Nanobody replacements at a mixed polar and hydrophobic site on a Bacillota carbohydrate-binding protein

The site on this carbohydrate-binding domain-containing protein from Bacillota mixes leucines and tyrosines with glutamates, a glutamine and asparagine-rich loops. A binder has to cover the hydrophobic groups without stranding the polar ones beside them. Here the binder was a 113-residue nanobody, numbered sequentially rather than by an antibody scheme. Every structure and binding effect described was computed, and none was measured.

Target sequence: MKITGGTYNVGSTLDAFEANDSISISDGSFNITTNKDGFHCENDEAEGTITITGGTFTINGASDGIQVCALLQIDGGDFNITAAEGLEATYILINDGNITINASDDGINASTKTNAYETAIEINGGYLNVAVGQGDTDALDANGSIYVNGGTINVTAQMSSFDYDGKAEFNGGTIIINGQEVTEIPQSMMGGGMRGGMGGGRRGY

Starting nanobody: EVQLVESGGGVVQPGGSLRLSCVASRIDVSLTANAWYRQTPGNQRDWLATIIRSGSTTYADSVKGRFTVSRDNAKNTVYLQMNSLRPEDTALYYCRDFGGQYWGQGTLVTVSS

Predicted structure:
Amino acid sequence: MKITGGTYNVGSTLDAFEANDSISISDGSFNITTNKDGFHCENDEAEGTITITGGTFTINGASDGIQVCALLQIDGGDFNITAAEGLEATYILINDGNITINASDDGINASTKTNAYETAIEINGGYLNVAVGQGDTDALDANGSIYVNGGTINVTAQMSSFDYDGKAEFNGGTIIINGQEVTEIPQSMMGGGMRGGMGGGRRGY
Amino acid sequence: EVQLVESGGGVVQPGGSLRLSCVASRIDVSLTANAWYRQTPGNQRDWLATIIRSGSTTYADSVKGRFTVSRDNAKNTVYLQMNSLRPEDTALYYCRDFGGQYWGQGTLVTVSS
């Protein structure tokens, strides 16, 4: 599926946009209300990707805003997502964009669906506002690693801001958690295995 | 200052090949994703290819199967191998490093008979 522009107003009880191979979006205006996924790619091969380089996206009521088996790549666009989970893929690559997520469960969730990619969240740029609801929810959740190399990540989370099973690396950018700028990604109780208090000023590895 | 310097552009006949290079200084291209874009007159820059930190690659449909992005971390250099070139590939080609949102100055590719 390839979309290069247009205006889409979709109301659905099922996935609003679904492909069995891949989805590529370079521009367009999307206003989606759905009970399932805003965008869904079911292909679990390395080519099972959603690639978004531009456009304006408003997604409401969704189970997942955007769900991909292998790779979700966002290189630009304006996103306003209200869903149970904002973004879900094996590898989530955010290179640029203005992304607002209000999730009742996980904001950004890297979950292993294929072995074609590492299970990870990689943020290289953009402006991310991620708010999650009460309970056992994570703003950024990875069954693998989290890499932050640039951009601004503004998290609102009552219980957990970052949860990861592998590495956390903070090489650049700005992370704000509940109004406080941090100098390292918070230690994960499930990953890393770190004991004691936080090491102030230390970057993640 | 951080610099990305593209080279390898030129004039080529349809069906020909070119290899573009993007040499980075004062940043490490291996830590982030790098991409190639192109710009035709009167249009915005179009994304072509991305290489992520692990070395995996993604491509725009218009170039998939014809273009290959690669990276030599030891030389701090990103490449674009362009095969089976068409007149519509005529453009100014840019490399981009996403970690600091850096752009090169561009290298011109002209495909004409």

Round 1 replaced R with K at position 53 in the binder's CDR2 and G with N at position 99 in CDR3. R53 had packed against target E122 and Y147 and formed a salt bridge with E169, while G99 had grazed N124, N149 and G150. The variant was predicted to underperform the starting design by a wide margin and was dropped. It had no reliable pose. Lysine keeps the charge but lacks arginine's flat guanidinium, and asparagine adds bulk, so either could have been responsible.

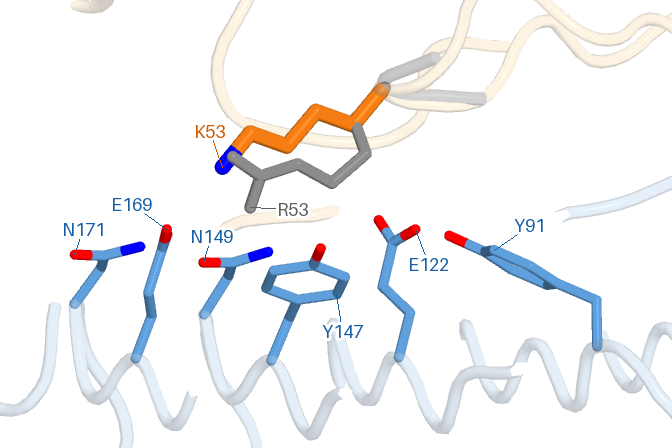
R to K at position 53 near target E122, Y147 and E169, with the old side chain gray, the new one orange and target residues blue. Throughout, dashed lines are the polar contacts of just the one model drawn; some don't hold up in repeat predictions, and the text doesn't count them.

Round 2 tried A to S at position 33 in CDR1 and I to L at position 52 in CDR2. A33 had brushed target L93, N95, E122 and N124, and I52 had rested on Y91 and L93. Introduced into the starting design, the pair produced a predicted gain in binding and was kept. S33 hydrogen-bonded to E122 through backbone and side chain, and L52 lay against Y91 and Y117. The pose shifted, separating binder W47 from target T53 and binder T58 from Q73. Pairing a hydroxyl with the glutamate plausibly helped, though neither replacement was isolated.

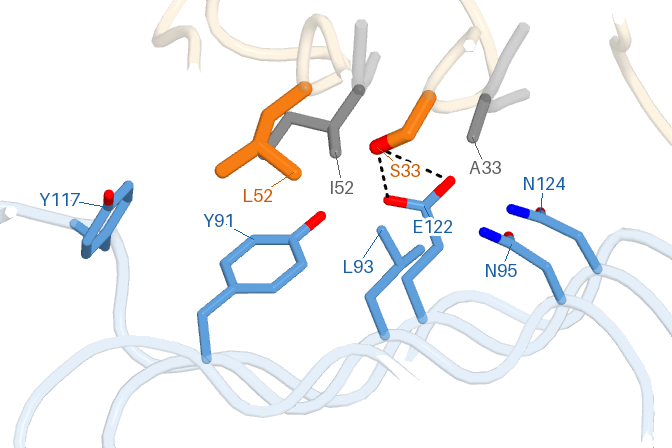
A to S at position 33 and I to L at position 52, with target Y91, L93, Y117 and E122.

Round 3 replaced G with Y at position 99, where the glycine had skimmed target N124, N149 and G150. The sequence containing tyrosine was predicted to bind far more loosely and was discarded. No convincing pose emerged, perhaps because a ring could not fit so close to the target's loops.

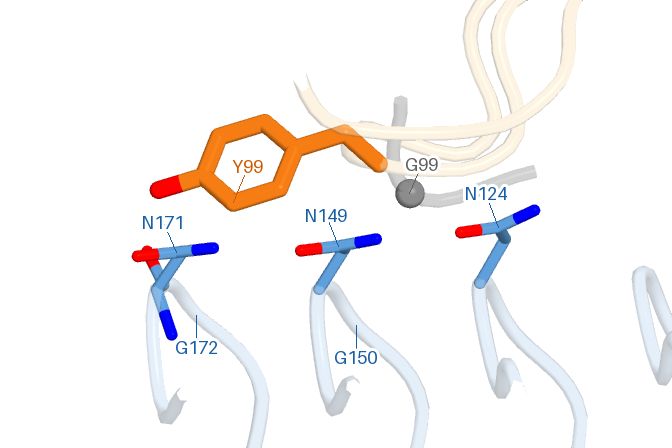
G to Y at position 99 beside target N124, N149 and G150.

Round 4 combined S to I at position 33 with T to V at position 50 in CDR2. S33 had hydrogen-bonded to target E122, and T50 to Q73. The replacements left the predicted hold much looser than in the best design so far, and both were dropped. The complex could not be modelled with confidence. Each swapped a hydroxyl for hydrocarbon opposite a polar partner, a likely cost, but their shares were unknown.

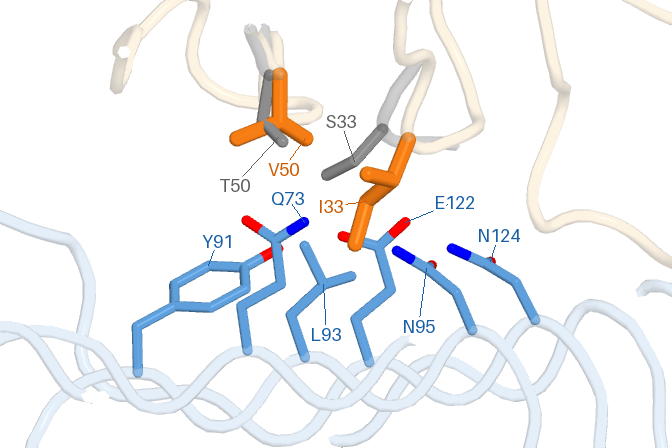
S to I at position 33 and T to V at position 50, with target Q73, L93 and E122.

Round 5 made S to I at position 56 and T to H at position 57, both in CDR2. S56 had leaned on target Y117, which T57 had only brushed. Against the best design so far, the pair was predicted to lose heavily and was set aside. Its placement was uncertain, and either larger side chain may have crowded the Y117 loop.

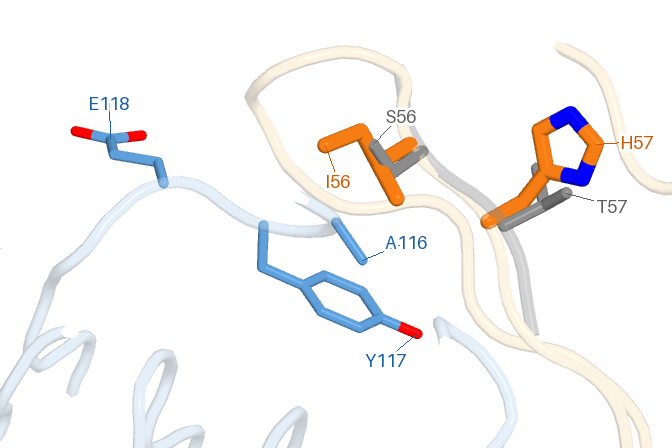
S to I at position 56 and T to H at position 57 near target A116, Y117 and E118.

Round 6 replaced F with Y at position 98 in CDR3. By then F98 had only slight contact with target N124. The variant was predicted to outperform the best design so far and took its place. In a shifted pose, Y98 packed against N95 and N124 and hydrogen-bonded to Q73. A ring tipped with a hydroxyl probably suited these amides better than a purely hydrophobic one.

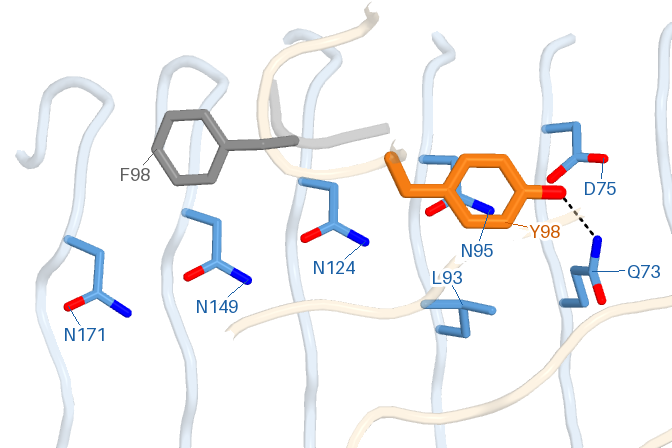
F to Y at position 98 among target Q73, N95 and N124.

Round 7 tried T to A at position 32 in CDR1, where the threonine had hydrogen-bonded to target E122. Introduced into the best design so far, alanine produced a computed gain in binding and was carried forward. A32 merely grazed E122, N124 and N149, but other binder residues gained contacts: the L31 backbone bonded to N149, S33 packed against L93, and R53 against E122. The smaller residue apparently let its neighbors settle closer.

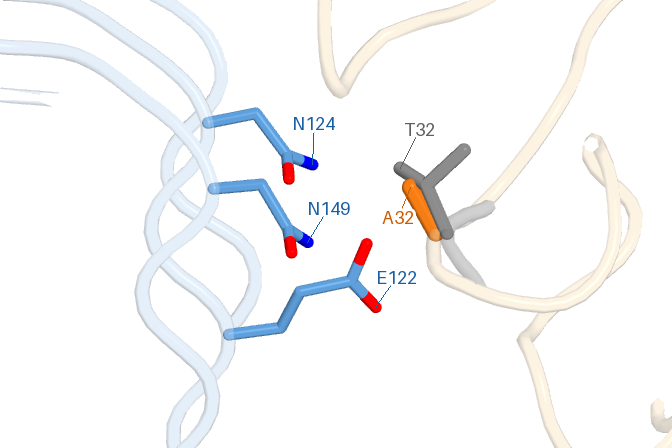
T to A at position 32 near target E122, N124 and N149.

Round 8 combined L to G at position 31 in CDR1 with L to W at position 52. The L31 backbone had bonded to target N149, and L52 had covered Y91 and Y117. This sequence was predicted to bind much more loosely and was not kept. In a different pose, G31 made no lasting contact, while W52 lay against Y91, E118, A120, E122 and Y147 and hydrogen-bonded to Y147. The indole's bulk or glycine's flexibility could have upset the fit.

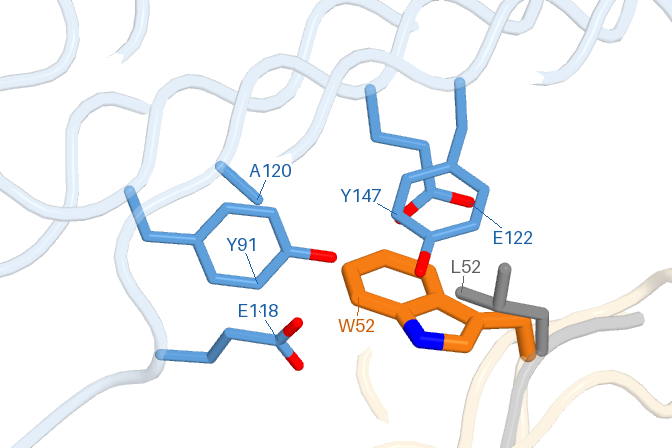
L to W at position 52, with target Y91, E118, E122 and Y147.

Round 9 replaced Y with L at position 98. In that model the tyrosine had rested on target N95 and N124, without its earlier bond to Q73. Leucine left the predicted hold looser, so tyrosine stayed. L98 reached the same asparagines, but the pose shifted and the contacts gained in round 7 disappeared. The phenolic ring may have helped position the whole binder.

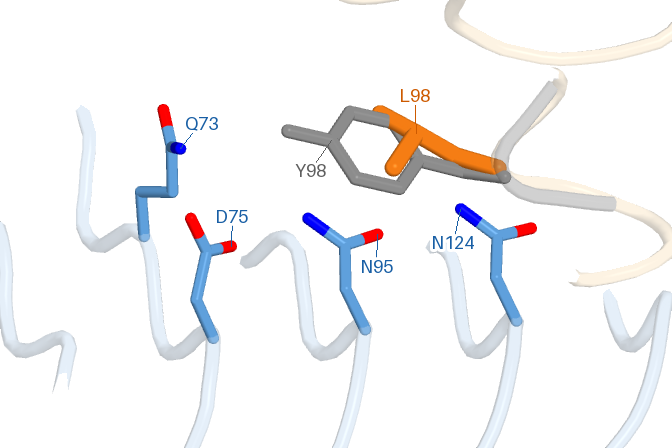
Y to L at position 98 near target Q73, N95 and N124.

Round 10 tried L to S at position 31, whose backbone had bonded to target N149. Against the best design so far, serine was predicted to lose on binding and was dropped. S31 only brushed N149, and binder R53 no longer sat near the like-charged target K167, which evidently did not compensate. A larger hydrophobic side chain may have steadied the backbone for its hydrogen bond.

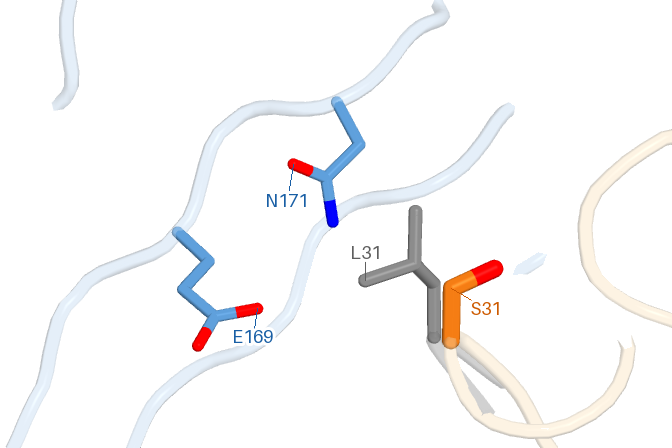
L to S at position 31 near target E169 and N171.

Round 11 replaced S with Y at position 56, where serine had lain against target Y117. The variant was predicted to underperform the best design so far, and serine remained. Y56 spread over A116, Y117 and E118, so the contacts alone did not explain the loss. This position may simply have suited a small residue.

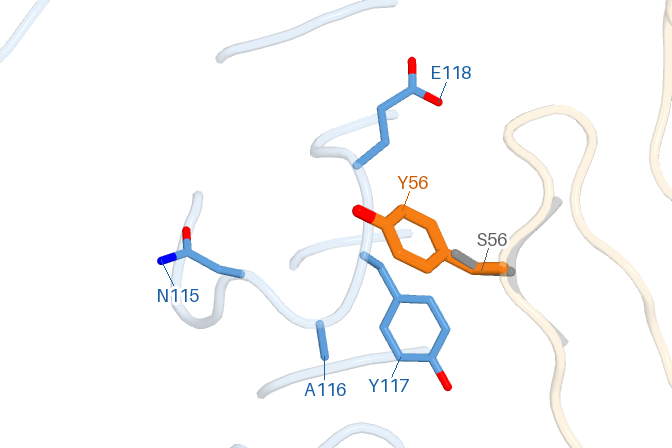
S to Y at position 56 beside target A116, Y117 and E118.

Round 12 made R to N at position 53. The arginine had packed against target E122 and Y147 and paired with E169, despite lying near the positive K167. Introduced into the best design so far, asparagine produced a large predicted loss in binding and was discarded. No dependable pose was found. Being short and neutral, it presumably could neither cover Y147 nor replace the salt bridge.

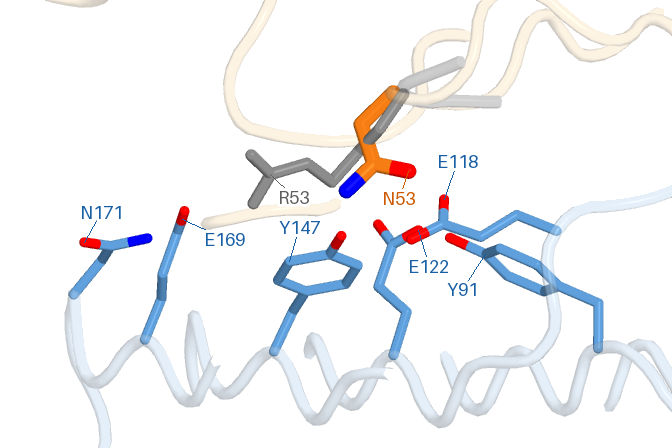
R to N at position 53, with target E122, Y147 and E169.

Round 13 replaced T with S at position 58 in CDR2, where threonine had pressed on target L71. The sequence containing serine was predicted to bind more tightly and became the best design so far. S58 only grazed T49, L71 and Y117, but binder L52 now reached L71 and the T57 backbone bonded to Y117. Removing a methyl group seemed to let CDR2 seat more closely.

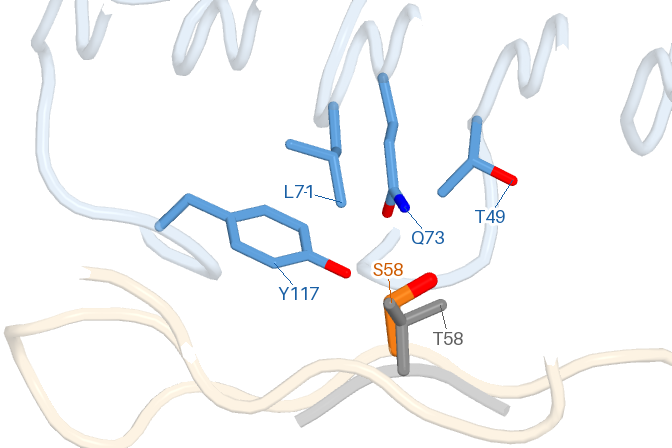
T to S at position 58 among target T49, L71 and Y117.

Round 14 tried Q to R at position 101 in CDR3. The glutamine had hydrogen-bonded to the backbone of target N95 and N124. Arginine left the predicted hold far looser and was dropped. The pose shifted, R101 lay against Y147 instead, and binder T57 lost its bond to Y117. Glutamine's length and neutral amide probably matched that backbone in a way arginine could not.

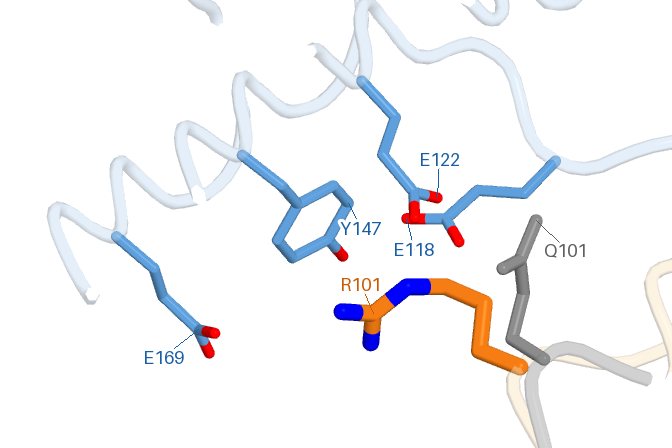
Q to R at position 101, with target E118, E122, Y147 and E169.

Round 15 replaced G with A at position 99, which had been in light contact with target N124 and N149. Against the best design so far, alanine was predicted to lose on binding, and glycine was retained. A99 pressed on N149, while binder S56 lost a hydrogen bond to the A116 backbone. Together with round 3, this suggested little room for any side chain, or a loop shape that needed glycine.

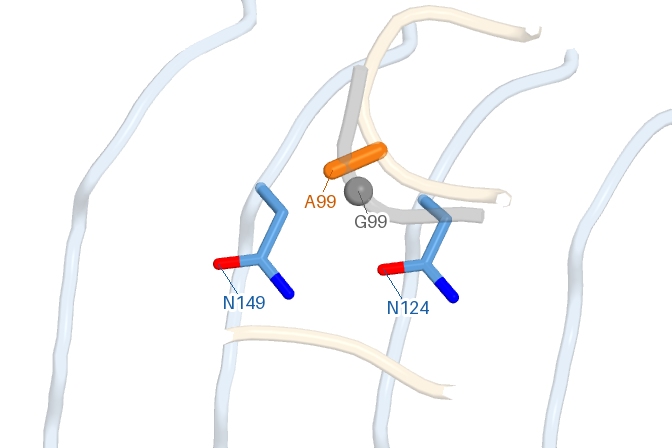
G to A at position 99 beside target N124 and N149.

Round 16 combined L to I at position 31, S to G at position 54 in CDR2, and S to A at position 56. L31 had bonded to target N149 through its backbone, S54 had brushed E118, and S56 had packed against Y117 and bonded to the A116 backbone. The set was predicted to outperform the best design so far and was adopted. I31 kept the N149 bond and added packing against N171, G54 had no stable contact, and A56 stayed on Y117 without the A116 bond. Binder R53 no longer packed against E122. The N171 contact may have helped, but no replacement could be credited alone.

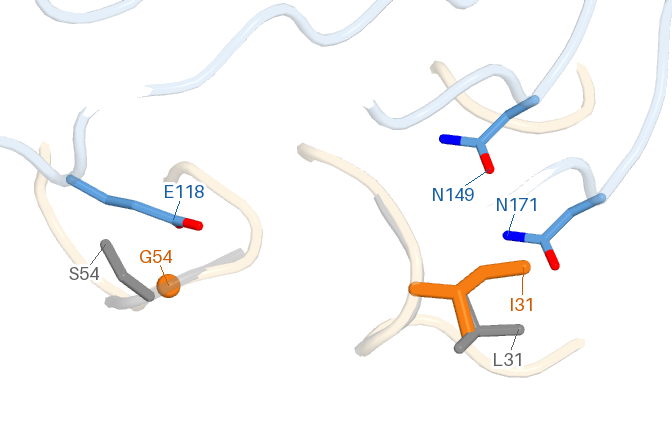
L to I at position 31 and S to G at position 54, with target E118, N149 and N171.

Round 17 tried L to I at position 52, where leucine had touched target L71, Y91 and Y117. Introduced into the best design so far, isoleucine produced essentially no change in predicted binding, and leucine stayed. I52 kept both tyrosines but missed L71. Either isomer seemed adequate, hinting that the gain in round 2 owed more to S33, although the background had since changed.

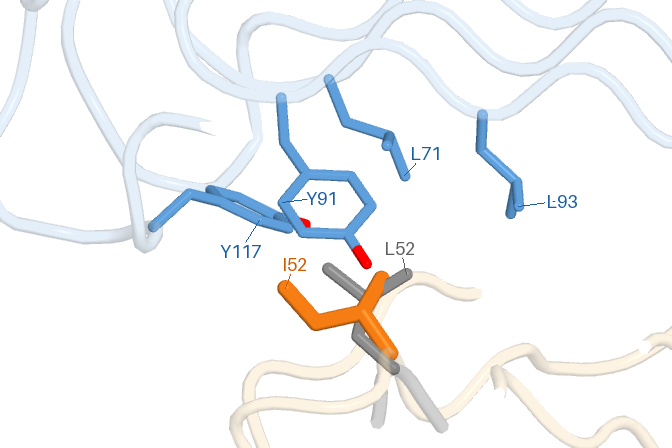
L to I at position 52 among target L71, Y91 and Y117.

Round 18 replaced L with F at position 52, again where leucine had met target L71, Y91 and Y117. The sequence containing phenylalanine was predicted to bind far more loosely and was set aside. F52 kept those contacts and reached L93, as did binder Y98. However, binder S33 lost L93, and framework W47 came away from target T51 and Q73. The ring may have propped the surfaces apart.

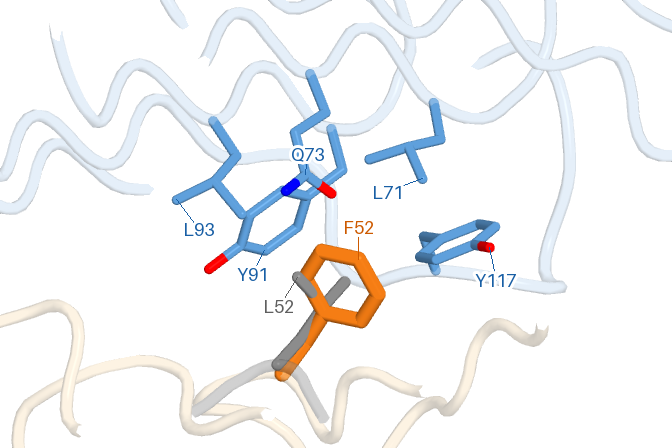
L to F at position 52, with target L71, Q73, Y91, L93 and Y117.

The best design overall came from round 16, with a confidently modelled interface and far better predicted binding than the start. It carried the new residues I31, A32, S33, L52, G54, A56, S58 and Y98.

Final nanobody: EVQLVESGGGVVQPGGSLRLSCVASRIDVSIASNAWYRQTPGNQRDWLATILRGGATSYADSVKGRFTVSRDNAKNTVYLQMNSLRPEDTALYYCRDYGGQYWGQGTLVTVSS

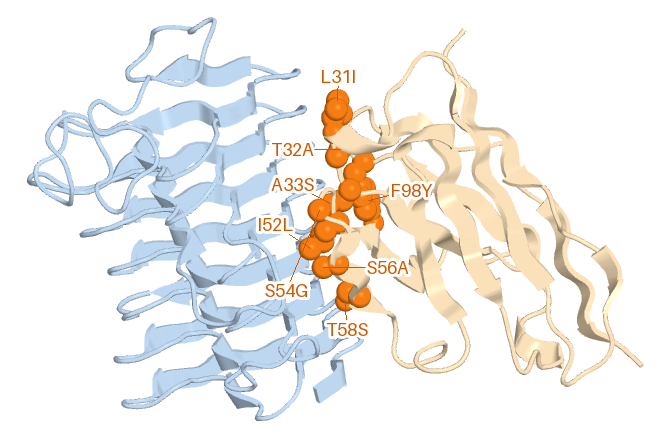
The final complex, with the target pale blue, the binder pale orange and side chains that differ from the start as orange spheres.

For this target, the predictions favored a medium aliphatic residue at binder position 52 over target Y91 and Y117, and arginine at 53 against Y147 and E169. They favored tyrosine at 98 beside Q73, N95 and N124, glutamine at 101 for the target backbone, and leucine or isoleucine at 31, with its backbone bonded to N149. Serine at 33 facing E122 and threonine at 50 facing Q73 belonged to the favored interface, though neither was tested alone, as did the unvaried W47 over T51 and Q73. Around these contacts, the predictions preferred small residues at 32, 56 and 58, and glycine at 99. They disfavored aromatic rings at 52, 56 and 99, stripping the hydroxyls from 33 and 50 together, and added bulk that gained local contacts at the expense of the wider fit.